Mutations of a minibinder against an Asp23/Gls24 family protein

The target is an Asp23/Gls24 family envelope stress response protein from Myxococcota, or possibly one domain of it. The site is a largely hydrophobic surface formed by helices and a connecting loop.

Target sequence: MSPTDKRRLQGLRALLQDVVEHGSTAVERVHRTTADRTFAVLEAIPPVAGVAKVARDVHGAVLTGVYGSIRQVNRAVGEVLTAVIEESTKPSRE

Starting minibinder, 63 residues: QSVAQVIAKEIIIGAKEIAGEDDEDTKEVVEVAEKVIENGGPSPFEVPLLFLKFDKFIDKKLN

This is the structural model for those sequences.
């Protein structure tokens, strides 16, 4: 692989990582905002208020875990792709 | 029961308290929420869609 092709692949890899990193963060923000609004309304309704308060906390923890895991996997995949692209430019050795 | 099923059940009760059981917008929210309950909530898309559906319901009924 030429040095120019290597730079292009690493540039593409970095772009895709950034799209996933920032895209998942933006989706998480929307999800959290709509969920928080839902819980705020439910917490104002006496028959559901108590359960809604507990559900908000549990859902918040699950949300953090899900989107955090997406970003963690994205970073791991990016590290592997970086290494694969670097190895593709080295001469084969026995 | 999962936290997604708990949330869906509370949304059903909440929608009925806000607009009544016979309201057409209440029925739409209940339909989505019942799918979450029935499916056990492992789908990553059903719960966010329920929040968005209820968000629109809130906009119609409280704003």
């Amino acid at each position: 692989m030429s040095p120019t092709d290597k730079r292009r692949l690493q540039g593409l890899r970095a772009l895709l990582q950034d799209v996933v990193e920032h895209g998942s963060t933006a989706v998480e923000r929307v999800h959290r905002t709509t969920a928080d609004r839902t819980f705020a309304v439910l917490e104002a309704i006496p028959p559901v208020a108590g359960v809604a308060k507990v559900a908000r906390d549990v859902h918040g923890a699950v949300l953090t875990g899900v989107y955090g895991s997406i970003r963690q996997v994205n970073r791991a995949v990016g590290e592997v792709l970086t290494a694969v692209i670097e190895e593709s430019t080295k001469p084969s050795r026995e | 029961q999962s936290v997604a099923q708990v949330i869906a059940k509370e949304i059903i009760i909440g929608a009925k308290e806000i607009a009544g059981e016979d309201d057409e917008d209440t029925k739409e929210v209940v339909e989505v929420a019942e799918k979450v309950i029935e499916n056990g909530g492992p789908s990553p898309f059903e719960v966010p869609l329920l929040f968005l559906k209820f968000d629109k319901f809130i906009d119609k009924k409280l704003n």

In the starting design, binder helix 1 lies against the target's loop (Ile45, Pro47, Val48) and the helices flanking it. Binder helix 3 runs along the target from His31 to Leu42 and forms salt bridges with target Arg37. All structures and binding outcomes here are computed predictions, not measurements. Each round mutates the parent, meaning the best design so far.

Round 1. With the parent as the baseline, Glu10Pro/Leu52Arg/Phe54Met sharply lowers predicted affinity. In the parent, binder Glu10 lies against target Val48 and Val51, Leu52 against target Thr34, and Phe54 against target Thr38, Val41 and Leu42. The variant cannot be placed reliably on the target and is discarded. Proline may disrupt helix 1, although its effect is not separated from the others.

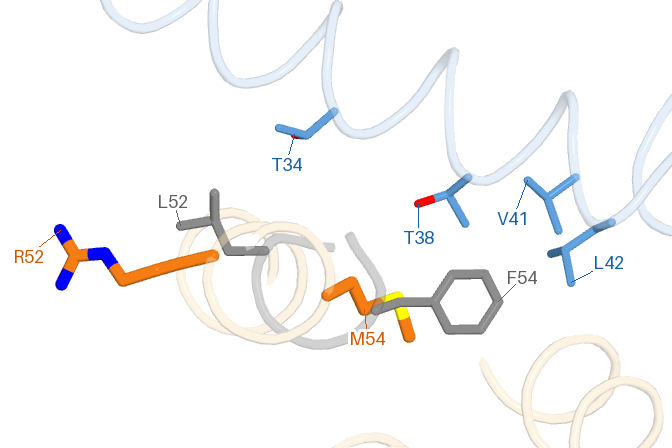
Phe54Met and Leu52Arg are overlaid on the parent's pose near target Thr34, Thr38, Val41 and Leu42, with old side chains gray, new ones orange and target residues blue. The close-ups each come from a single predicted structure, whose polar contacts are dashed; the text counts only contacts that most of the models share.

Round 2. Predicted binding under Ile11Phe/Asp55Glu is severely impaired. Binder Ile11 originally rests on target Thr38, and binder Asp55 forms a salt bridge with target Arg37. Both replacements are larger and could crowd this stretch of target helix, but there is no dependable model of the complex to show it. The parent is kept.

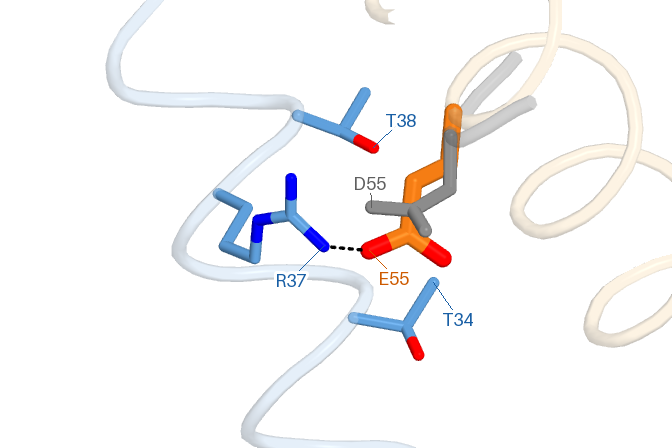
Asp55Glu is shown with target Thr34, Arg37 and Thr38.

Round 3. For Asp55Glu alone, predicted binding is lower. Binder Glu55 still touches target Arg37 but loses the salt bridge, suggesting that the extra methylene misplaces the carboxylate. Binder Ile58 also loses contact with Arg37, while binder Val3 gains target His59. The milder decline implies that Ile11Phe adds to the damage in round 2. The mutation is not retained.

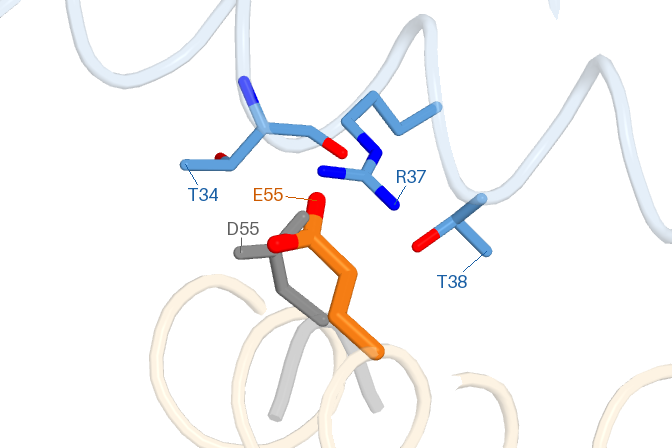
Asp55Glu is shown on its own beside target Thr34, Arg37 and Thr38.

Round 4. The affinity prediction for Glu10Ile/Ile13Arg/Glu46Leu is an improvement over the parent. Binder Ile10 keeps the contacts with target Val48 and Val51 and adds Leu42 and Ala52; a branched hydrocarbon plausibly suits this nonpolar patch better than a carboxylate. Binder Arg13 retains target Val48 and also reaches Pro47, while binder position 46 has no steady contact before or after. No mutation is tested alone, and all three are carried forward.

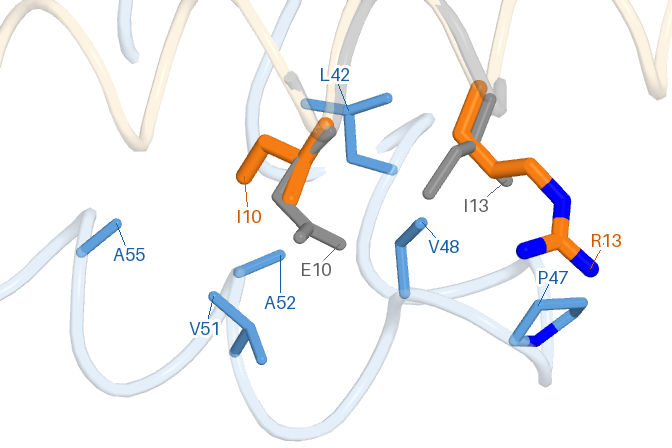
Glu10Ile and Ile13Arg are shown with target Leu42, Pro47, Val48, Val51 and Ala52.

Round 5. The interface after Ile7Met/Pro48Lys/Asp59Asn is predicted to be far less stable. In the parent, binder Ile7 sits against target Phe39 and His59, Pro48 now only grazes target His31, and Asp59 pairs with target Arg37. The variant has no trustworthy bound pose and is dropped. A more flexible side chain at 7, a new charge at 48 or the lost charge at 59 could each contribute.

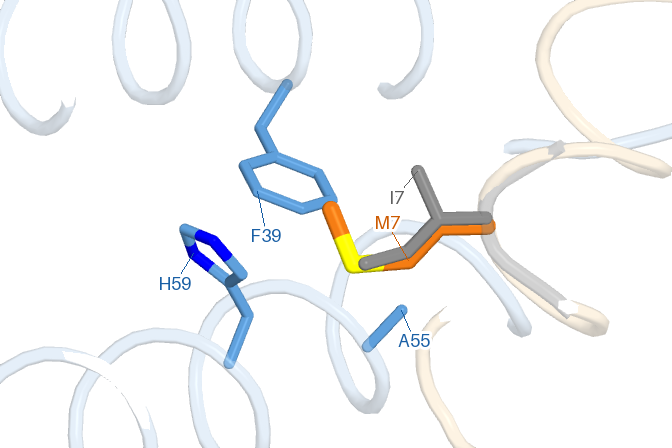
Ile7Met is overlaid on the parent's pose near target Phe39, Ala55 and His59.

Round 6. Applied to this binder, Glu17Asp/Phe51Gly/Ile58Gln greatly lowers predicted affinity. Binder Phe51 spans target His31, Thr34, Ala35, Thr38, Phe39 and His59 in the parent, while Glu17 meets target Ile45 and Pro47, and Ile58 meets target Arg37 and Val41. Glycine removes the broadly contacting ring and may loosen helix 3, though the other mutations could share the blame. No reliable complex emerges, and the parent stands.

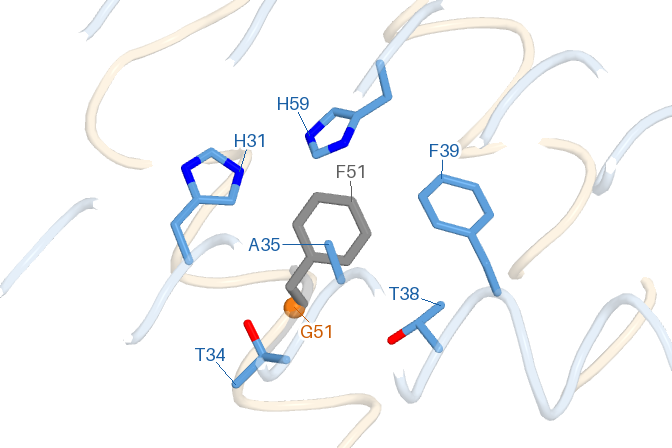
Phe51Gly is overlaid on the parent's pose among target His31, Thr34, Ala35, Thr38, Phe39 and His59.

Round 7. Relative to the parent, Arg13Asn/Phe51Leu keeps predicted affinity roughly at baseline. Binder Asn13 loses target Pro47 and only brushes Val48. Binder Leu51 retains just target Ala35 and Thr38 from the ring's wider footprint. The reduced contacts do not explain the steady result, but a smaller hydrophobic residue at 51 appears tolerable. Neither mutation is adopted.

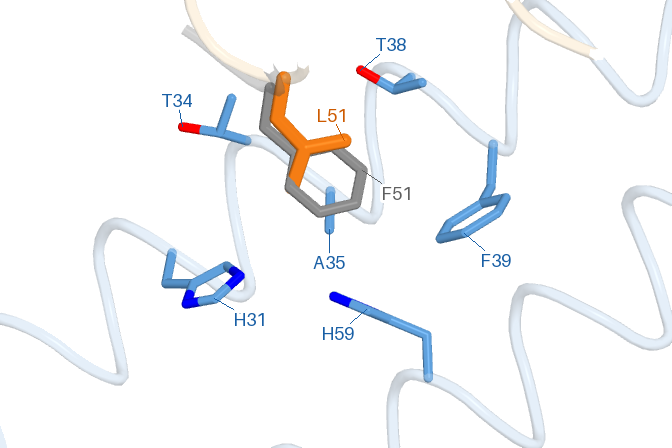
Phe51Leu is shown among target His31, Thr34, Ala35, Thr38, Phe39 and His59.

Round 8. Modelled binding under Ile10Val/Glu17Asp/Ile18Thr is strongly impaired. Binder Val10 keeps target Leu42, Val48 and Val51 but no longer reaches Ala52. Binder Asp17 only skims target Ile45 and Pro47, and binder Thr18 likewise loosens its contact with Ile45. Every side chain is smaller, so the decline plausibly reflects thinner packing around the target's loop. The parent is unchanged.

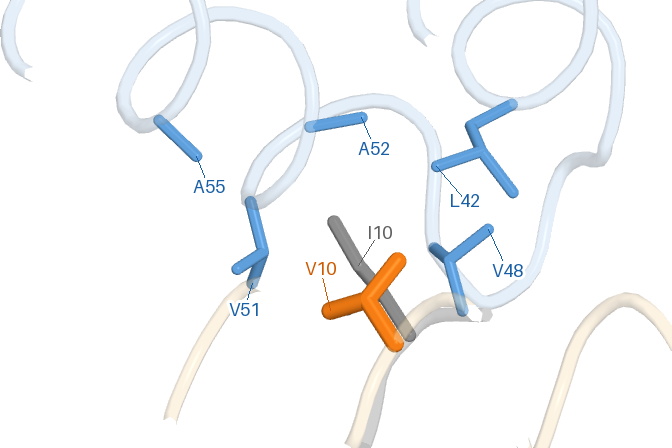
Ile10Val is shown with target Leu42, Val48, Val51, Ala52 and Ala55.

Round 9. For Pro48Leu, predicted binding is higher. Binder Leu48 settles against target His31, which proline only grazes. Elsewhere, binder Pro44 gains contact with target Val66, and binder Asp55 loses contact with target Thr34. Leucine offers greater nonpolar reach and restores a backbone amide hydrogen, so it may benefit both the packing and helix 3. This variant becomes the parent.

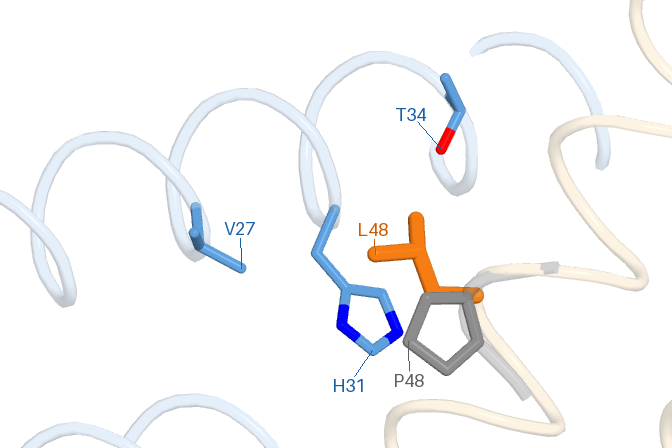
Pro48Leu is shown with target Val27, His31 and Thr34.

Round 10. The affinity prediction for Asp55His/Asp59Trp is a steep decline from the parent. Both binder aspartates form salt bridges with target Arg37, and their replacements are bulky rings without negative charge. Lost charge pairing is a likely cause, perhaps with crowding, although the variant's placement is too uncertain to confirm either. It is discarded.

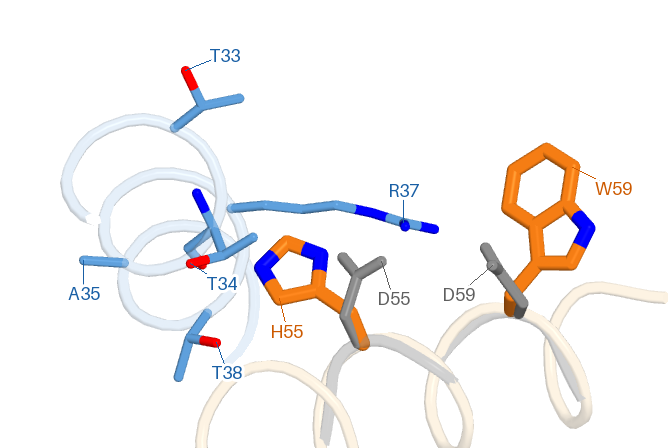
Asp55His and Asp59Trp are overlaid on the parent's pose near target Thr34, Arg37 and Thr38.

Round 11. The interface after Lys27Glu is computed to be much less stable. Binder position 27 lies in helix 2 and makes no steady target contact with either side chain. The only contact lost is between binder Pro44 and target Val66, which hardly explains so large an effect. The charge reversal may disturb the binder's own fold, as this stretch is already rich in acidic residues. Lys27 stays.

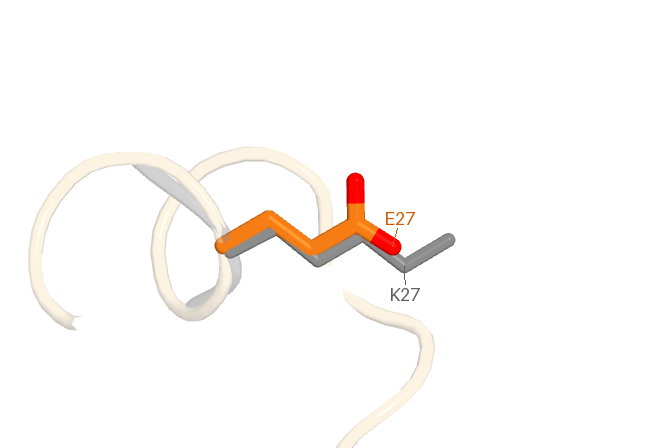
Lys27Glu is shown with the parent overlaid on the variant's pose and no target residue near enough to draw.

Round 12. In this binder, Ile7Thr/Phe45Ala markedly lowers expected affinity. Binder Ile7 contacts target Phe39 and His59 in the parent, where a smaller, more polar threonine would probably fit less well. Binder Phe45 has no steady target contact but might support the fold. The variant cannot be positioned with confidence and is dropped, leaving both explanations open.

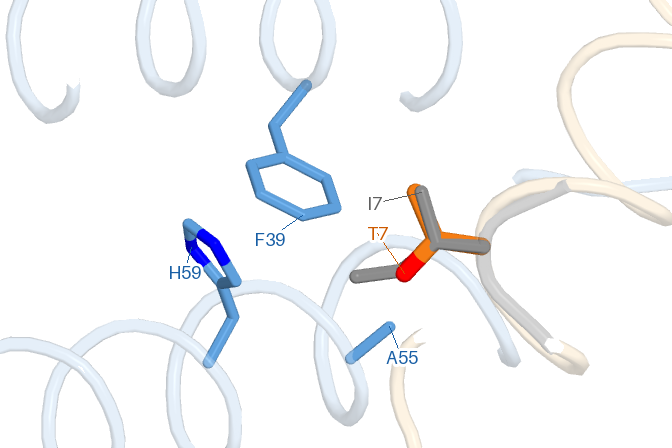
Ile7Thr is overlaid on the parent's pose near target Phe39, Ala55 and His59.

Round 13. With the parent as the baseline, Arg13Tyr/Phe54Lys/Asp59Asn greatly lowers predicted affinity. In the parent, binder Arg13 touches target Pro47 and Val48, Phe54 covers target Thr38, Val41 and Leu42, and Asp59 pairs with target Arg37. Adding a lysine over a mostly nonpolar patch while removing an acid near that arginine may be unfavorable. The new contacts cannot be assigned reliably, and the parent is kept.

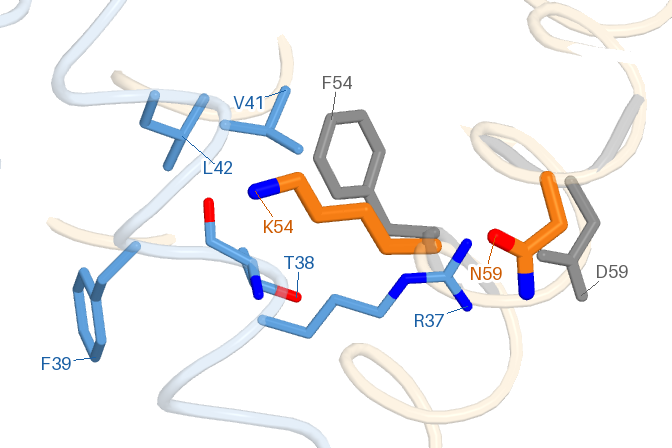
Phe54Lys and Asp59Asn are overlaid on the parent's pose near target Arg37, Thr38, Val41 and Leu42.

Round 14. Predicted binding under Gly14Leu/Phe54Leu is heavily impaired. Binder Gly14 lies just within reach of target Leu42 and Ile45, so a leucine there may lack room. Binder Leu54 would keep a hydrophobic group facing target Thr38, Val41 and Leu42, which makes position 14 the likelier cause, though unproven. The variant yields no credible bound arrangement and is set aside.

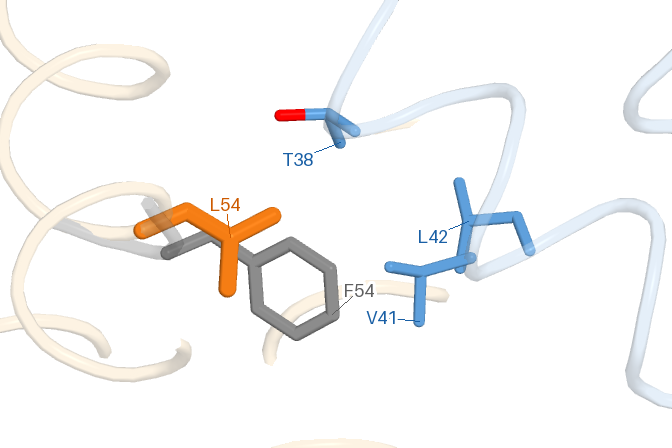
Phe54Leu is shown with target Thr38, Val41 and Leu42.

Round 15. For Arg13Glu/Pro42Lys/Phe54Thr, predicted binding is higher. Binder Glu13 keeps target Val48 but loses Pro47, and binder Thr54 keeps target Thr38 but loses Val41 and Leu42. Binder position 42, in a loop, still makes no steady contact. Binder Ile58 gains target Thr38, while binder Asp55 shifts its packing from target Arg37 to Thr34 and retains its salt bridge. These changes do not clearly explain the gain, but they indicate that 54 need not be aromatic. All three mutations are carried forward.

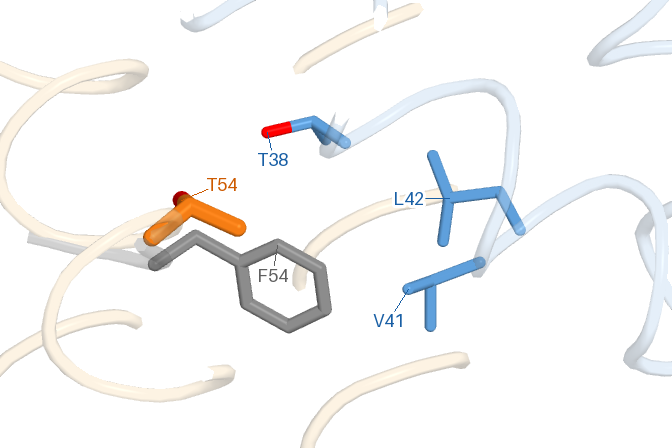
Phe54Thr is shown with target Thr38, Val41 and Leu42.

Round 16. The affinity prediction for Glu17Ile/Pro44Asn is an improvement over the parent. Binder Ile17 contacts target Ile45, as glutamate does in the parent, but offers it a nonpolar partner. Binder Asn44 keeps target Val66 and adds a hydrogen bond to target Tyr67, while binder Ile58 loses target Thr38. The hydrophobic match, the hydrogen bond or both could account for the gain. Both mutations are retained.

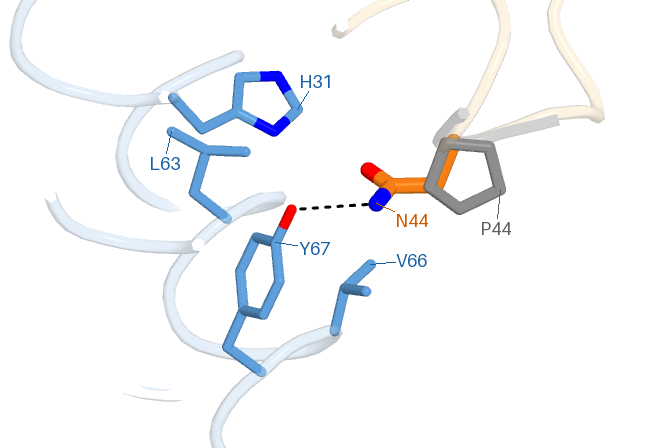
Pro44Asn is shown with target His31, Leu63, Val66 and Tyr67.

The best design overall is that of round 16, which has a confidently modelled interface and is predicted to bind far better than the starting design. Its net mutations are Glu10Ile/Ile13Glu/Glu17Ile/Pro42Lys/Pro44Asn/Glu46Leu/Pro48Leu/Phe54Thr.

Final sequence: QSVAQVIAKIIIEGAKIIAGEDDEDTKEVVEVAEKVIENGGKSNFLVLLLFLKTDKFIDKKLN

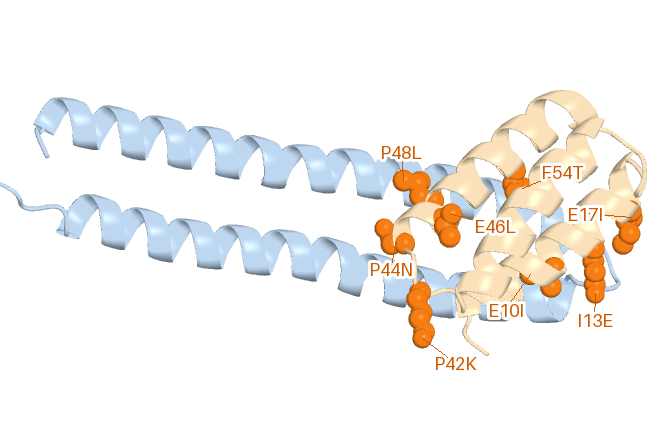
The final complex is shown with the target pale blue, the binder pale orange and side chains that differ from the start as orange spheres.

On binder helix 1, the predictions favor branched hydrophobic side chains large enough to reach the target. Ile10 fits the patch of target Leu42, Val48, Val51 and Ala52, and Ile17 and Ile18 cover target Ile45. Val3 meets target Ala55 and Val58, Ile7 meets target Phe39 and His59, and Ile11 meets target Thr38. Binder position 13 accommodates either charge.

On binder helix 3, they favor leucine at 48 against target His31 and aspartate, rather than glutamate, at 55 for the salt bridge to target Arg37. The best design also uses Asn44 to hydrogen-bond to target Tyr67, Ile58 and Leu62 to cover target Val41, and Phe51 as a broad hydrophobic contact, where leucine seems tolerable. Threonine suffices at binder position 54.

The predictions disfavor reversing the charge of binder Lys27, despite its lack of steady target contact, and probably phenylalanine at 11. On the weaker evidence of combined mutations, they also disfavor proline at 10, bulk at 14, glycine at 51, methionine or threonine at 7, shortening 10, 17 and 18 together, and removing the acidic residues that face target Arg37.